The binder covered a mixed surface of helix, strand and loop on the bacterial UPF0225 protein Deima_1782, where aromatic and aliphatic side chains lay among charged ones. All structures and outcomes here were computed, so they describe predicted binding and not measurements.

Target sequence: MSTFSASTYPPFKPCPCGSGRSYSACCAPRHDGSRPAETAEALMRSRYSAYVLNIEPYIRASWHPDTCPEDLLLNDGTKWLSLKITGTEAGGPDDERGTVSFDAMYHLHGRKRRLRERSEFTRLNGAWVYVDGVIS

Starting binder: QIFGLSRSEFEALKARFREFLRENGPAHDSPDEAEEVVDEFLREAVAEGLVSEEQARELREFFIEYHRKQMRR

Here is the predicted structure of the unmutated complex.
């Protein structure tokens, strides 16, 4: 726990996911495992923050093992700038499945660009995990 | 054999593609750019003797899908 890169991100700084809460009040408990994500949206926000903070173990742990790439590409020059959740379908505390649609702005090779994805989530042994996404 | 490659050759080719993406940038948001990236990679792979032109044509669909899977978040 104390060896994760999250220990170097100030807990009082705004959470990278853009929720408006501090990191310690938003995604940090997901990353350190003290309070796993309770909804698909919370998982999505925590995964986005993990990409910003380069926390590969969390990205893999929150990915359904049947769909997680063995050879995940990270450190590819992408700088994530912002996240906006644009919609959800199911994915609440009592649901077994859910989807989250989002726009993520990023910078790559001197250009600002936008990723749009509709992400699918499910429970695996009671915990939310990412399954797959459709990029548009 | 996987597209006429041994398992180790195929894994090495995939590793080479990931390095290519790090150097040239993935296309997170554009299908047309993704196809262009893959075509450039395969052109280089043929030029370097890693695959034949016929193998490159057969691998194209695979690498387009492989790139797409790497871009999910």
């Amino acid at each position: 726990m104390s060896t994760f890169s999250a220990s170097t991100y100030p807990p009082f700084k705004p959470c990278p996911c853009g929720s408006g809460r501090s990191y310690s009040a938003c995604c940090a408990p997901r990353h350190d495992g003290s309070r796993p994500a309770e909804t698909a949206e919370a998982l999505m926000r925590s995964r986005y923050s993990a990409y910003v903070l380069n926390i590969e173990p969390y990205i893999r742990a929150s990915w359904h093992p049947d769909t997680c790439p063995e050879d995940l590409l990270l450190n590819d020059g992408t700088k994530w700038l912002s996240l906006k959740i644009t919609g959800t379908e199911a994915g609440g505390p009592d649901d077994e499945r859910g989807t989250v649609s989002f726009d993520a702005m990023y910078h790559l090779h001197g250009r600002k660009r936008r990723l749009r994805e509709r992400s699918e989530f499910t429970r695996l042994n009671g915990a939310w995990v990412y399954v797959d996404g459709v990029i548009s | 054999q996987i597209f006429g490659l041994s398992r180790s050759e195929f894994e090495a080719l995939k590793a080479r593609f990931r390095e290519f993406l790090r150097e040239n940038g993935p296309a997170h948001d554009s299908p047309d750019e993704a196809e262009e990236v893959v075509d450039e990679f395969l052109r280089e792979a043929v030029a370097e003797g890693l695959v034949s032109e016929e193998q490159a044509r057969e691998l194209r669909e695979f690498f387009i899908e492989y790139h797409r899977k790497q871009m999910r978040r």

The binder met this surface with its first and third helices, a loop leading into its second helix, and a tail ending in Arg72 and Arg73. Each variant was built on the best design so far, the current lead, and compared with it.

## Variant 1: Arg72→Glu

Binder Arg72→Glu scored far below the starting design, and the model could not place the variant with confidence. The arginine had formed a salt bridge with target Asp132, packed against Tyr130 and hydrogen-bonded to the backbone of Thr67. Glutamate probably replaced attraction to Asp132 with repulsion.

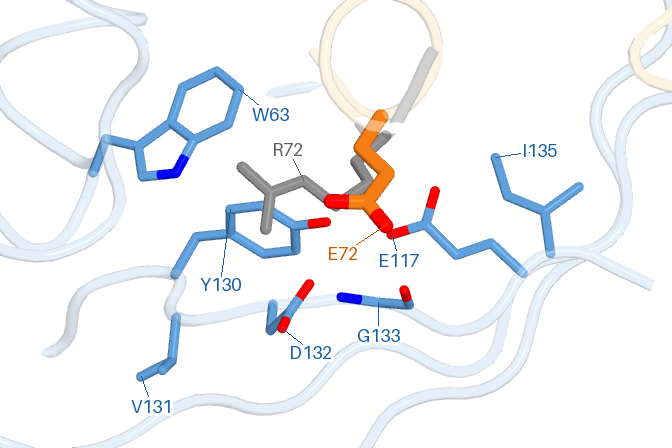
Arg72→Glu is overlaid on the earlier pose near target Tyr130 and Asp132, with the old side chain gray, the new one orange and target residues blue. Throughout, dashed lines are the polar contacts of just the one model drawn; the description keeps to bonds found in a majority of the models.

## Variant 2: Leu21→Ile/Arg73→Asn

The pair Leu21→Ile/Arg73→Asn left computed binding about level. In the binder's first helix, isoleucine touched target Leu73 as leucine had. At the tail, asparagine gave up arginine's salt bridge to target Asp76 and its packing on Trp80 and Leu115, but kept Tyr51 and reached Met44. These exchanges may have offset one another.

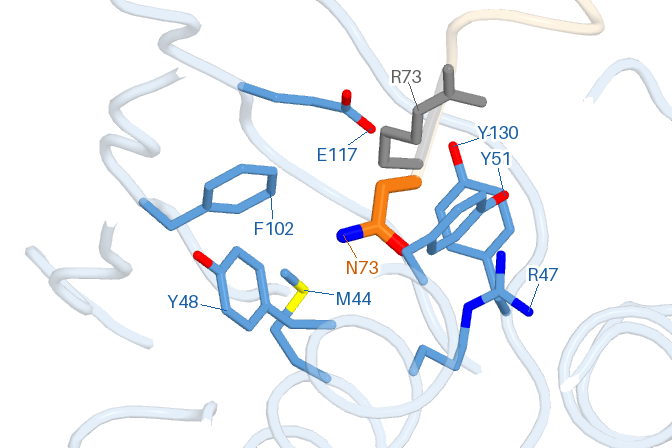
Arg73→Asn is shown among target Met44, Tyr51, Glu117 and Tyr130.

## Variant 3: Arg22→Val

Arg22→Val, in the binder's first helix, made no appreciable difference in silico. Arginine had rested on target Leu73 and hydrogen-bonded to the backbone of Leu74, whereas the short valine only grazed that loop. The arginine's contacts seemed dispensable.

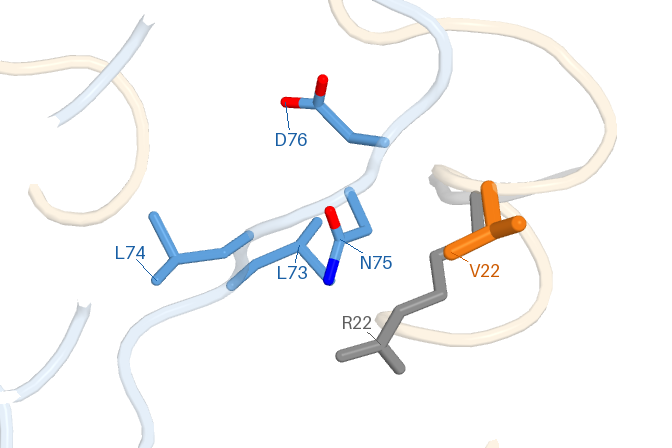
Arg22→Val is shown beside target Leu73, Leu74 and Asp76.

## Variant 4: Leu21→Met

With binder Leu21→Met, the predicted effect was negative and no reliable binding arrangement emerged. Leucine had packed against target Leu73. Methionine is also hydrophobic, but its longer, unbranched and more flexible chain may have fitted less well.

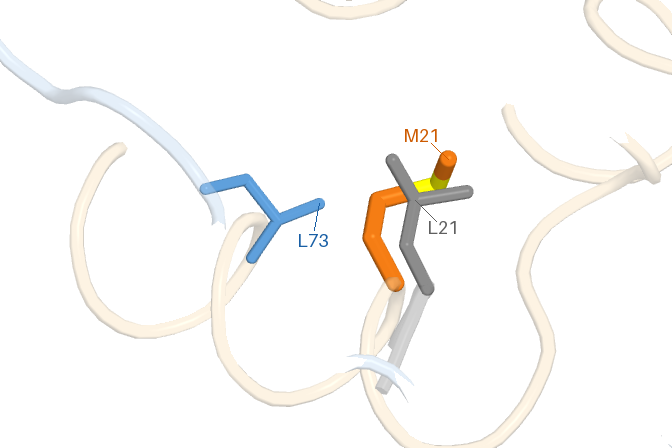
Leu21→Met is shown next to target Leu73.

## Variant 5: Arg18→Val

Arg18→Val scored alongside the current lead. This residue in the binder's first helix lost its salt bridge to target Asp71, but valine still packed there and also touched target Leu73. Binder Tyr66 lost contact with Asp71 too, so either these polar links mattered little or new packing compensated.

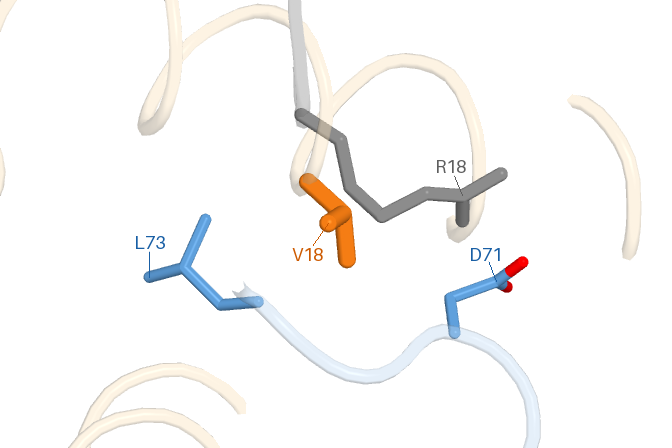
Arg18→Val is shown with target Asp71 and Leu73.

## Variant 6: Arg72→Asn

Computed binding went down with binder Arg72→Asn, and the variant's position on the target was uncertain. Asparagine is neutral, so charge repulsion could not be the cause. It probably offered too little in place of both arginine's salt bridge to target Asp132 and its packing against Tyr130.

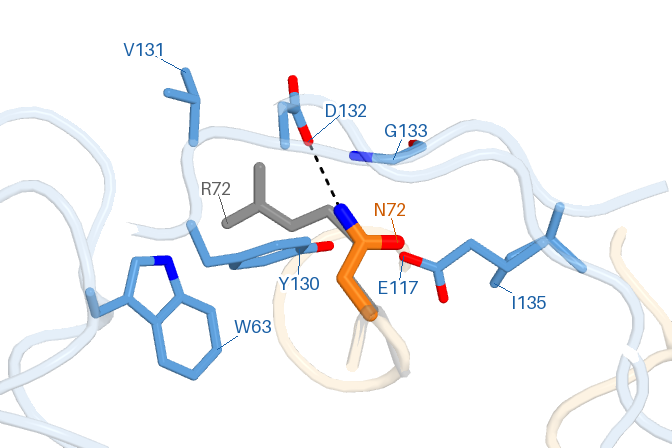
Arg72→Asn is shown near target Trp63, Tyr130 and Asp132.

## Variant 7: His28→Tyr

His28→Tyr, in the binder's loop, had an essentially neutral predicted effect. Both rings packed against target Thr78, Trp80 and Tyr106. Tyrosine also reached Leu115 and moved the hydrogen bond from Thr78 to Asp76, while neighbouring binder Asp29 lost some contacts. The site appeared to accept either aromatic ring.

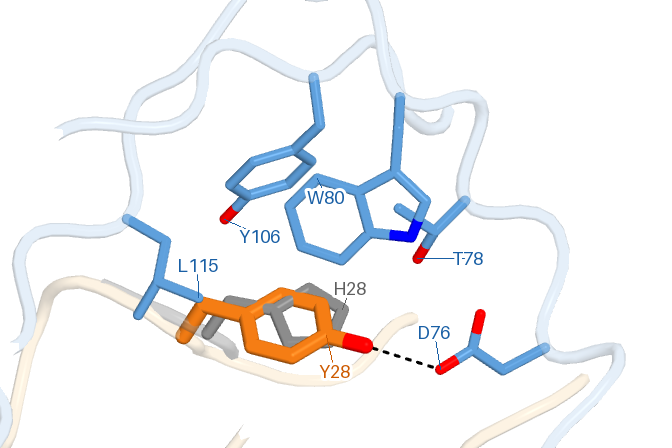
His28→Tyr is shown among target Asp76, Thr78, Trp80, Tyr106 and Leu115.

## Variant 8: Tyr66→Gln

Tyr66→Gln, in the binder's third helix, underperformed in silico and gave no dependable model of the complex. Tyrosine had packed on target Asp71 and hydrogen-bonded to it. Those contacts had vanished without penalty in variant 5, however, so their loss alone did not explain the result.

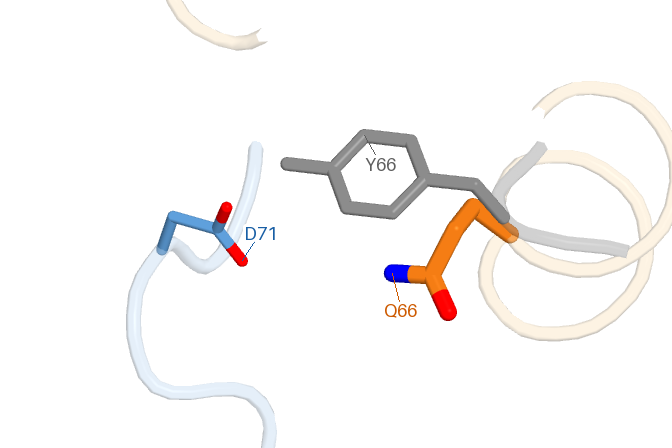
Tyr66→Gln is superimposed on the earlier pose beside target Asp71.

## Variant 9: Arg73→Ile

Arg73→Ile, at the binder's last residue, outperformed the starting design in silico and became the current lead. Isoleucine gave up the salt bridge to target Asp76 but kept packing on Tyr51, Trp80 and Leu115, and added Met44 and Phe102. Its backbone still hydrogen-bonded to target Arg47 and Glu117. A compact hydrocarbon side chain apparently suited this largely nonpolar pocket better than a long, charged one.

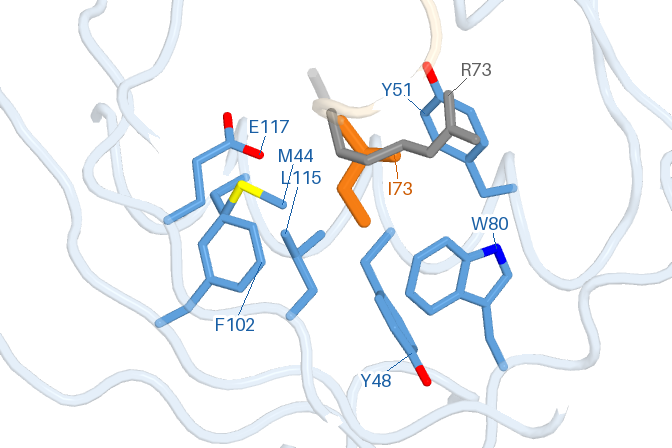
Arg73→Ile is shown among target Met44, Tyr51, Trp80, Phe102 and Leu115.

## Variant 10: Glu33→Asp/Ile73→Arg

The double edit Glu33→Asp/Ile73→Arg scored below the new lead. In the binder's second helix, aspartate preserved glutamate's salt bridge to target Arg113. At the tail, arginine lost isoleucine's packing on target Met44, Phe102 and Leu115. Given variant 9, the reversion was the likelier cause, although the aspartate was not tested separately.

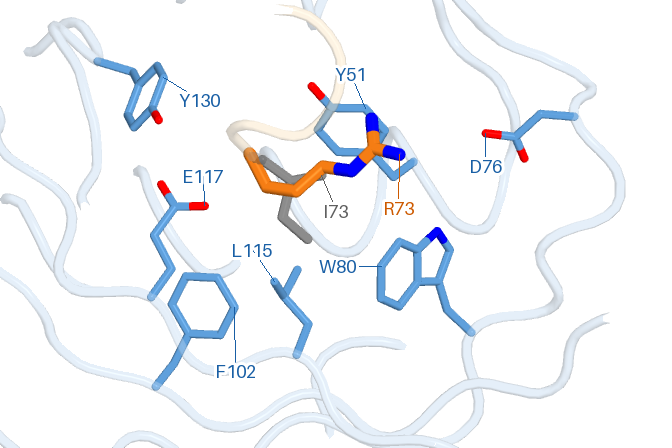
Ile73→Arg is shown with target Tyr51, Trp80, Phe102 and Leu115.

## Variant 11: Arg72→Ile

For binder Arg72→Ile the predicted effect was positive, and the edit joined Ile73 in the current lead. Isoleucine could not form the salt bridge to target Asp132, but it kept packing on Trp63, Tyr130 and Asp132 and extended to Glu117, Gly133 and Ile135. This suggested that the site valued nonpolar packing above positive charge. Arginine's hydrocarbon stem may have supplied some of that packing, while the shorter, polar glutamate and asparagine supplied less.

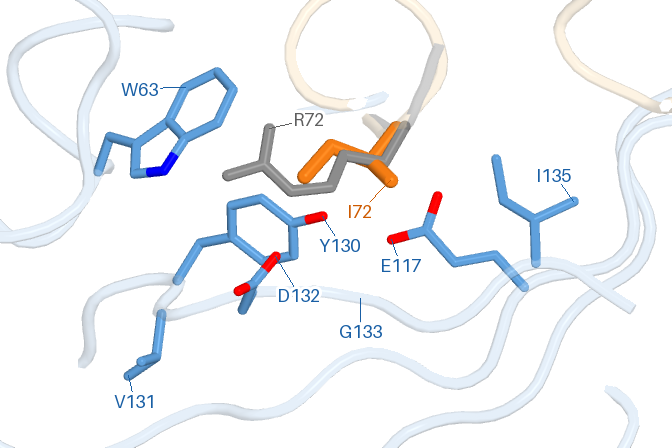
Arg72→Ile is shown among target Trp63, Tyr130, Asp132 and Ile135.

## Variant 12: Tyr66→Arg/Lys69→Arg

Computed binding hardly moved with Tyr66→Arg/Lys69→Arg, both in the binder's third helix. Arg66 exchanged tyrosine's contacts with target Asp71 for a salt bridge to target Glu70. Arg69 still lay against target Pro69 but lost lysine's hydrogen bond to the backbone of Thr67. Tyrosine was thus replaceable here, perhaps because arginine, unlike glutamine, could pair with a nearby acid.

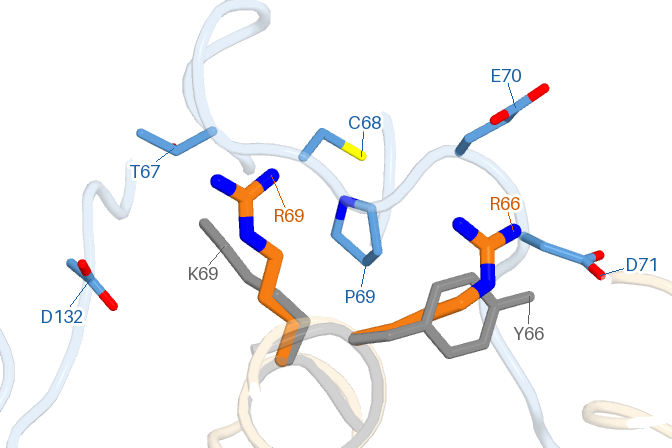
Tyr66→Arg/Lys69→Arg is shown along target Thr67, Pro69, Glu70 and Asp71.

## Variant 13: Pro26→Leu/Ala27→His

Pro26→Leu/Ala27→His, in the binder's loop, raised computed binding, and both edits were carried forward. Leucine kept proline's packing on target Asp76 and added a backbone hydrogen bond to it, plausibly through the amide hydrogen that proline lacks. Histidine packed against target Leu108 and Arg113, where alanine had made only glancing contact with the surface. Either edit, or both, could have produced the gain.

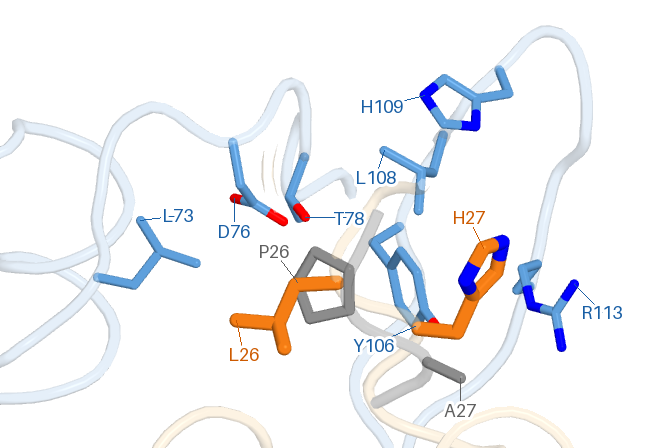
Pro26→Leu/Ala27→His is shown near target Asp76, Leu108 and Arg113.

## Variant 14: Ile72→Arg

The reversion Ile72→Arg underperformed the current lead in silico. The binder regained its salt bridge to target Asp132 and still touched Tyr130, but lost packing on Trp63, Glu117, Gly133 and Ile135. As in variant 11, broad packing seemed to be worth more than the charge pair.

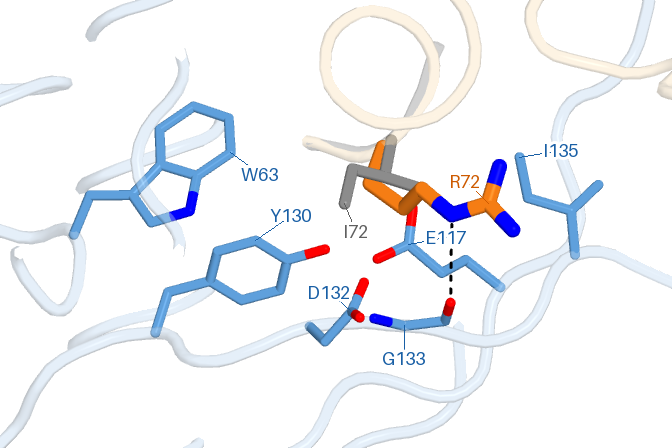
Ile72→Arg is shown with target Trp63, Tyr130, Asp132 and Ile135.

## Variant 15: Arg68→Tyr/Ile73→Gln

Computed binding fell steeply with Arg68→Tyr/Ile73→Gln, and the model found no convincing placement. Arg68, in the binder's third helix, had formed a salt bridge with target Asp132 and a hydrogen bond to the backbone of Gly133. Tyrosine removed that charge, while glutamine put a polar amide in place of the isoleucine in the target's nonpolar pocket. The two effects could not be separated.

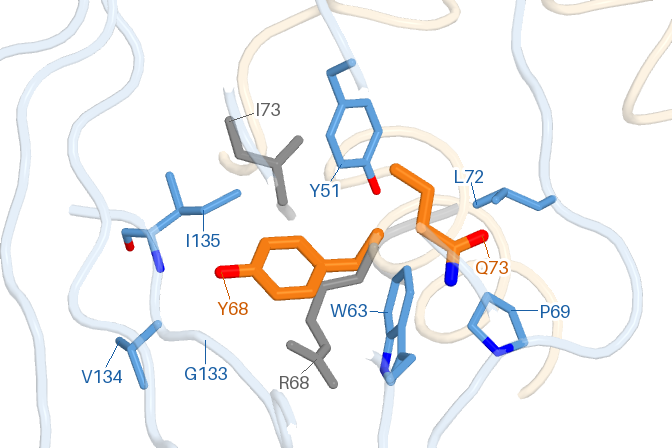
Arg68→Tyr/Ile73→Gln is overlaid on the earlier pose near target Tyr51, Trp63, Gly133 and Ile135.

## Variant 16: Ile73→Arg

On its own, binder Ile73→Arg had a strongly negative predicted effect. Arginine kept the backbone hydrogen bonds to target Arg47 and Glu117 but no longer packed on Met44 or Phe102. Binder Leu26 and His27 also lost their respective contacts with target Asp76 and Leu108. The tail residue may therefore have influenced how the loop sat, which could account for the size of the drop.

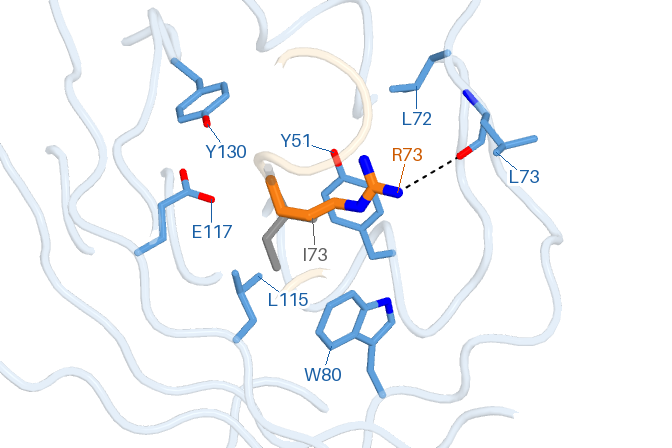
Ile73→Arg is shown among target Tyr51, Trp80, Leu115 and Glu117.

## Variant 17: Gly25→Lys/Leu26→Met

Gly25→Lys/Leu26→Met scored below the current lead. Lysine gained packing on target His109, but methionine lost leucine's packing and backbone hydrogen bond with target Asp76 and merely brushed Leu108. Binder Asp29 also lost its backbone hydrogen bond to target Tyr106. The binder's loop had probably shifted, whether through losing the flexible glycine or through changing the leucine.

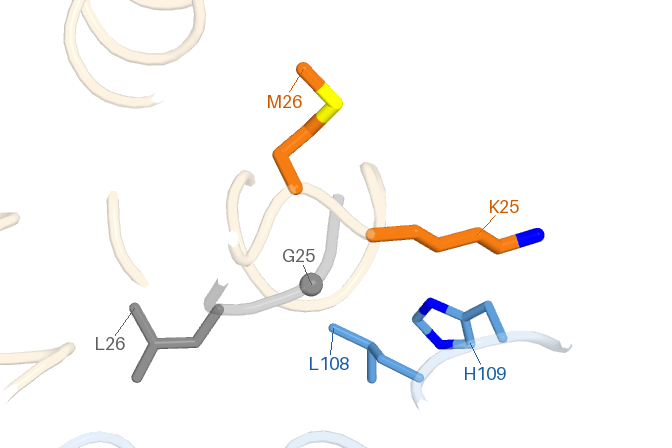
Gly25→Lys/Leu26→Met is shown near target Leu108 and His109, with the old binder superimposed on the new pose.

## Variant 18: Leu21→Val

Binder Leu21→Val performed much like the current lead in silico and was not kept. The smaller valine still packed against target Leu73. Together with the earlier isoleucine and methionine variants, this suggested a preference for a branched aliphatic side chain, with some latitude in size.

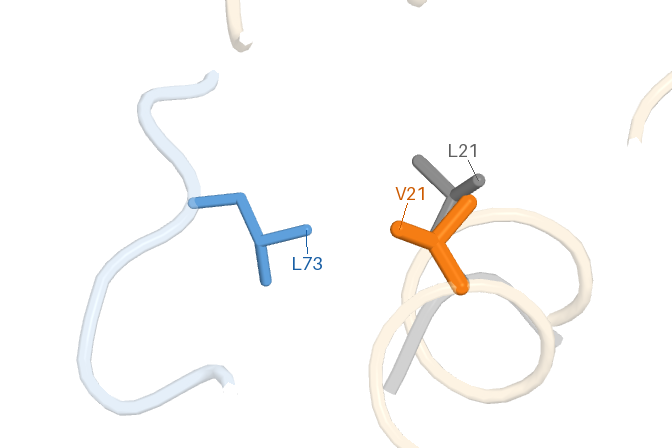
Leu21→Val is shown against target Leu73.

## The design and its target

The best design overall was variant 13, which carried Pro26→Leu/Ala27→His/Arg72→Ile/Arg73→Ile. Its predicted binding was far above that of the starting design, and its interface was modelled with confidence.

Final binder: QIFGLSRSEFEALKARFREFLRENGLHHDSPDEAEEVVDEFLREAVAEGLVSEEQARELREFFIEYHRKQMII

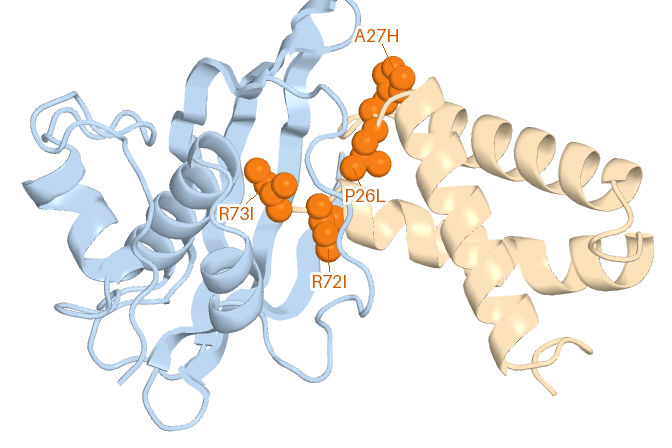
The whole final complex is shown with the target pale blue, the binder pale orange and the side chains that differ from the start as orange spheres.

The predictions most clearly favored a hydrophobic tail. Isoleucine at binder position 73 occupied the pocket of target Met44, Tyr51, Trp80, Phe102 and Leu115, with its backbone held by Arg47 and Glu117. Isoleucine at binder position 72 covered target Trp63, Tyr130 and Ile135. Arginine did less well at both positions, even when it formed a salt bridge.

In the binder's loop, the predictions favored Leu26 and His27 together, against target Asp76, Leu108 and Arg113, and accepted histidine or tyrosine at position 28. Binder position 21 suited a branched aliphatic residue, while positions 18 and 22 tolerated valine. Binder Asp29 and Glu33 paired with target Arg113, and binder Arg68 with target Asp132, although no variant isolated the value of those charges.

The modelled results argued against glutamate or asparagine at binder position 72, methionine at 21, glutamine at 66, and the pairs Lys25/Met26 and Tyr68/Gln73. Above all, they favored compact nonpolar side chains at the last two positions, with the backbone hydrogen bonds left intact.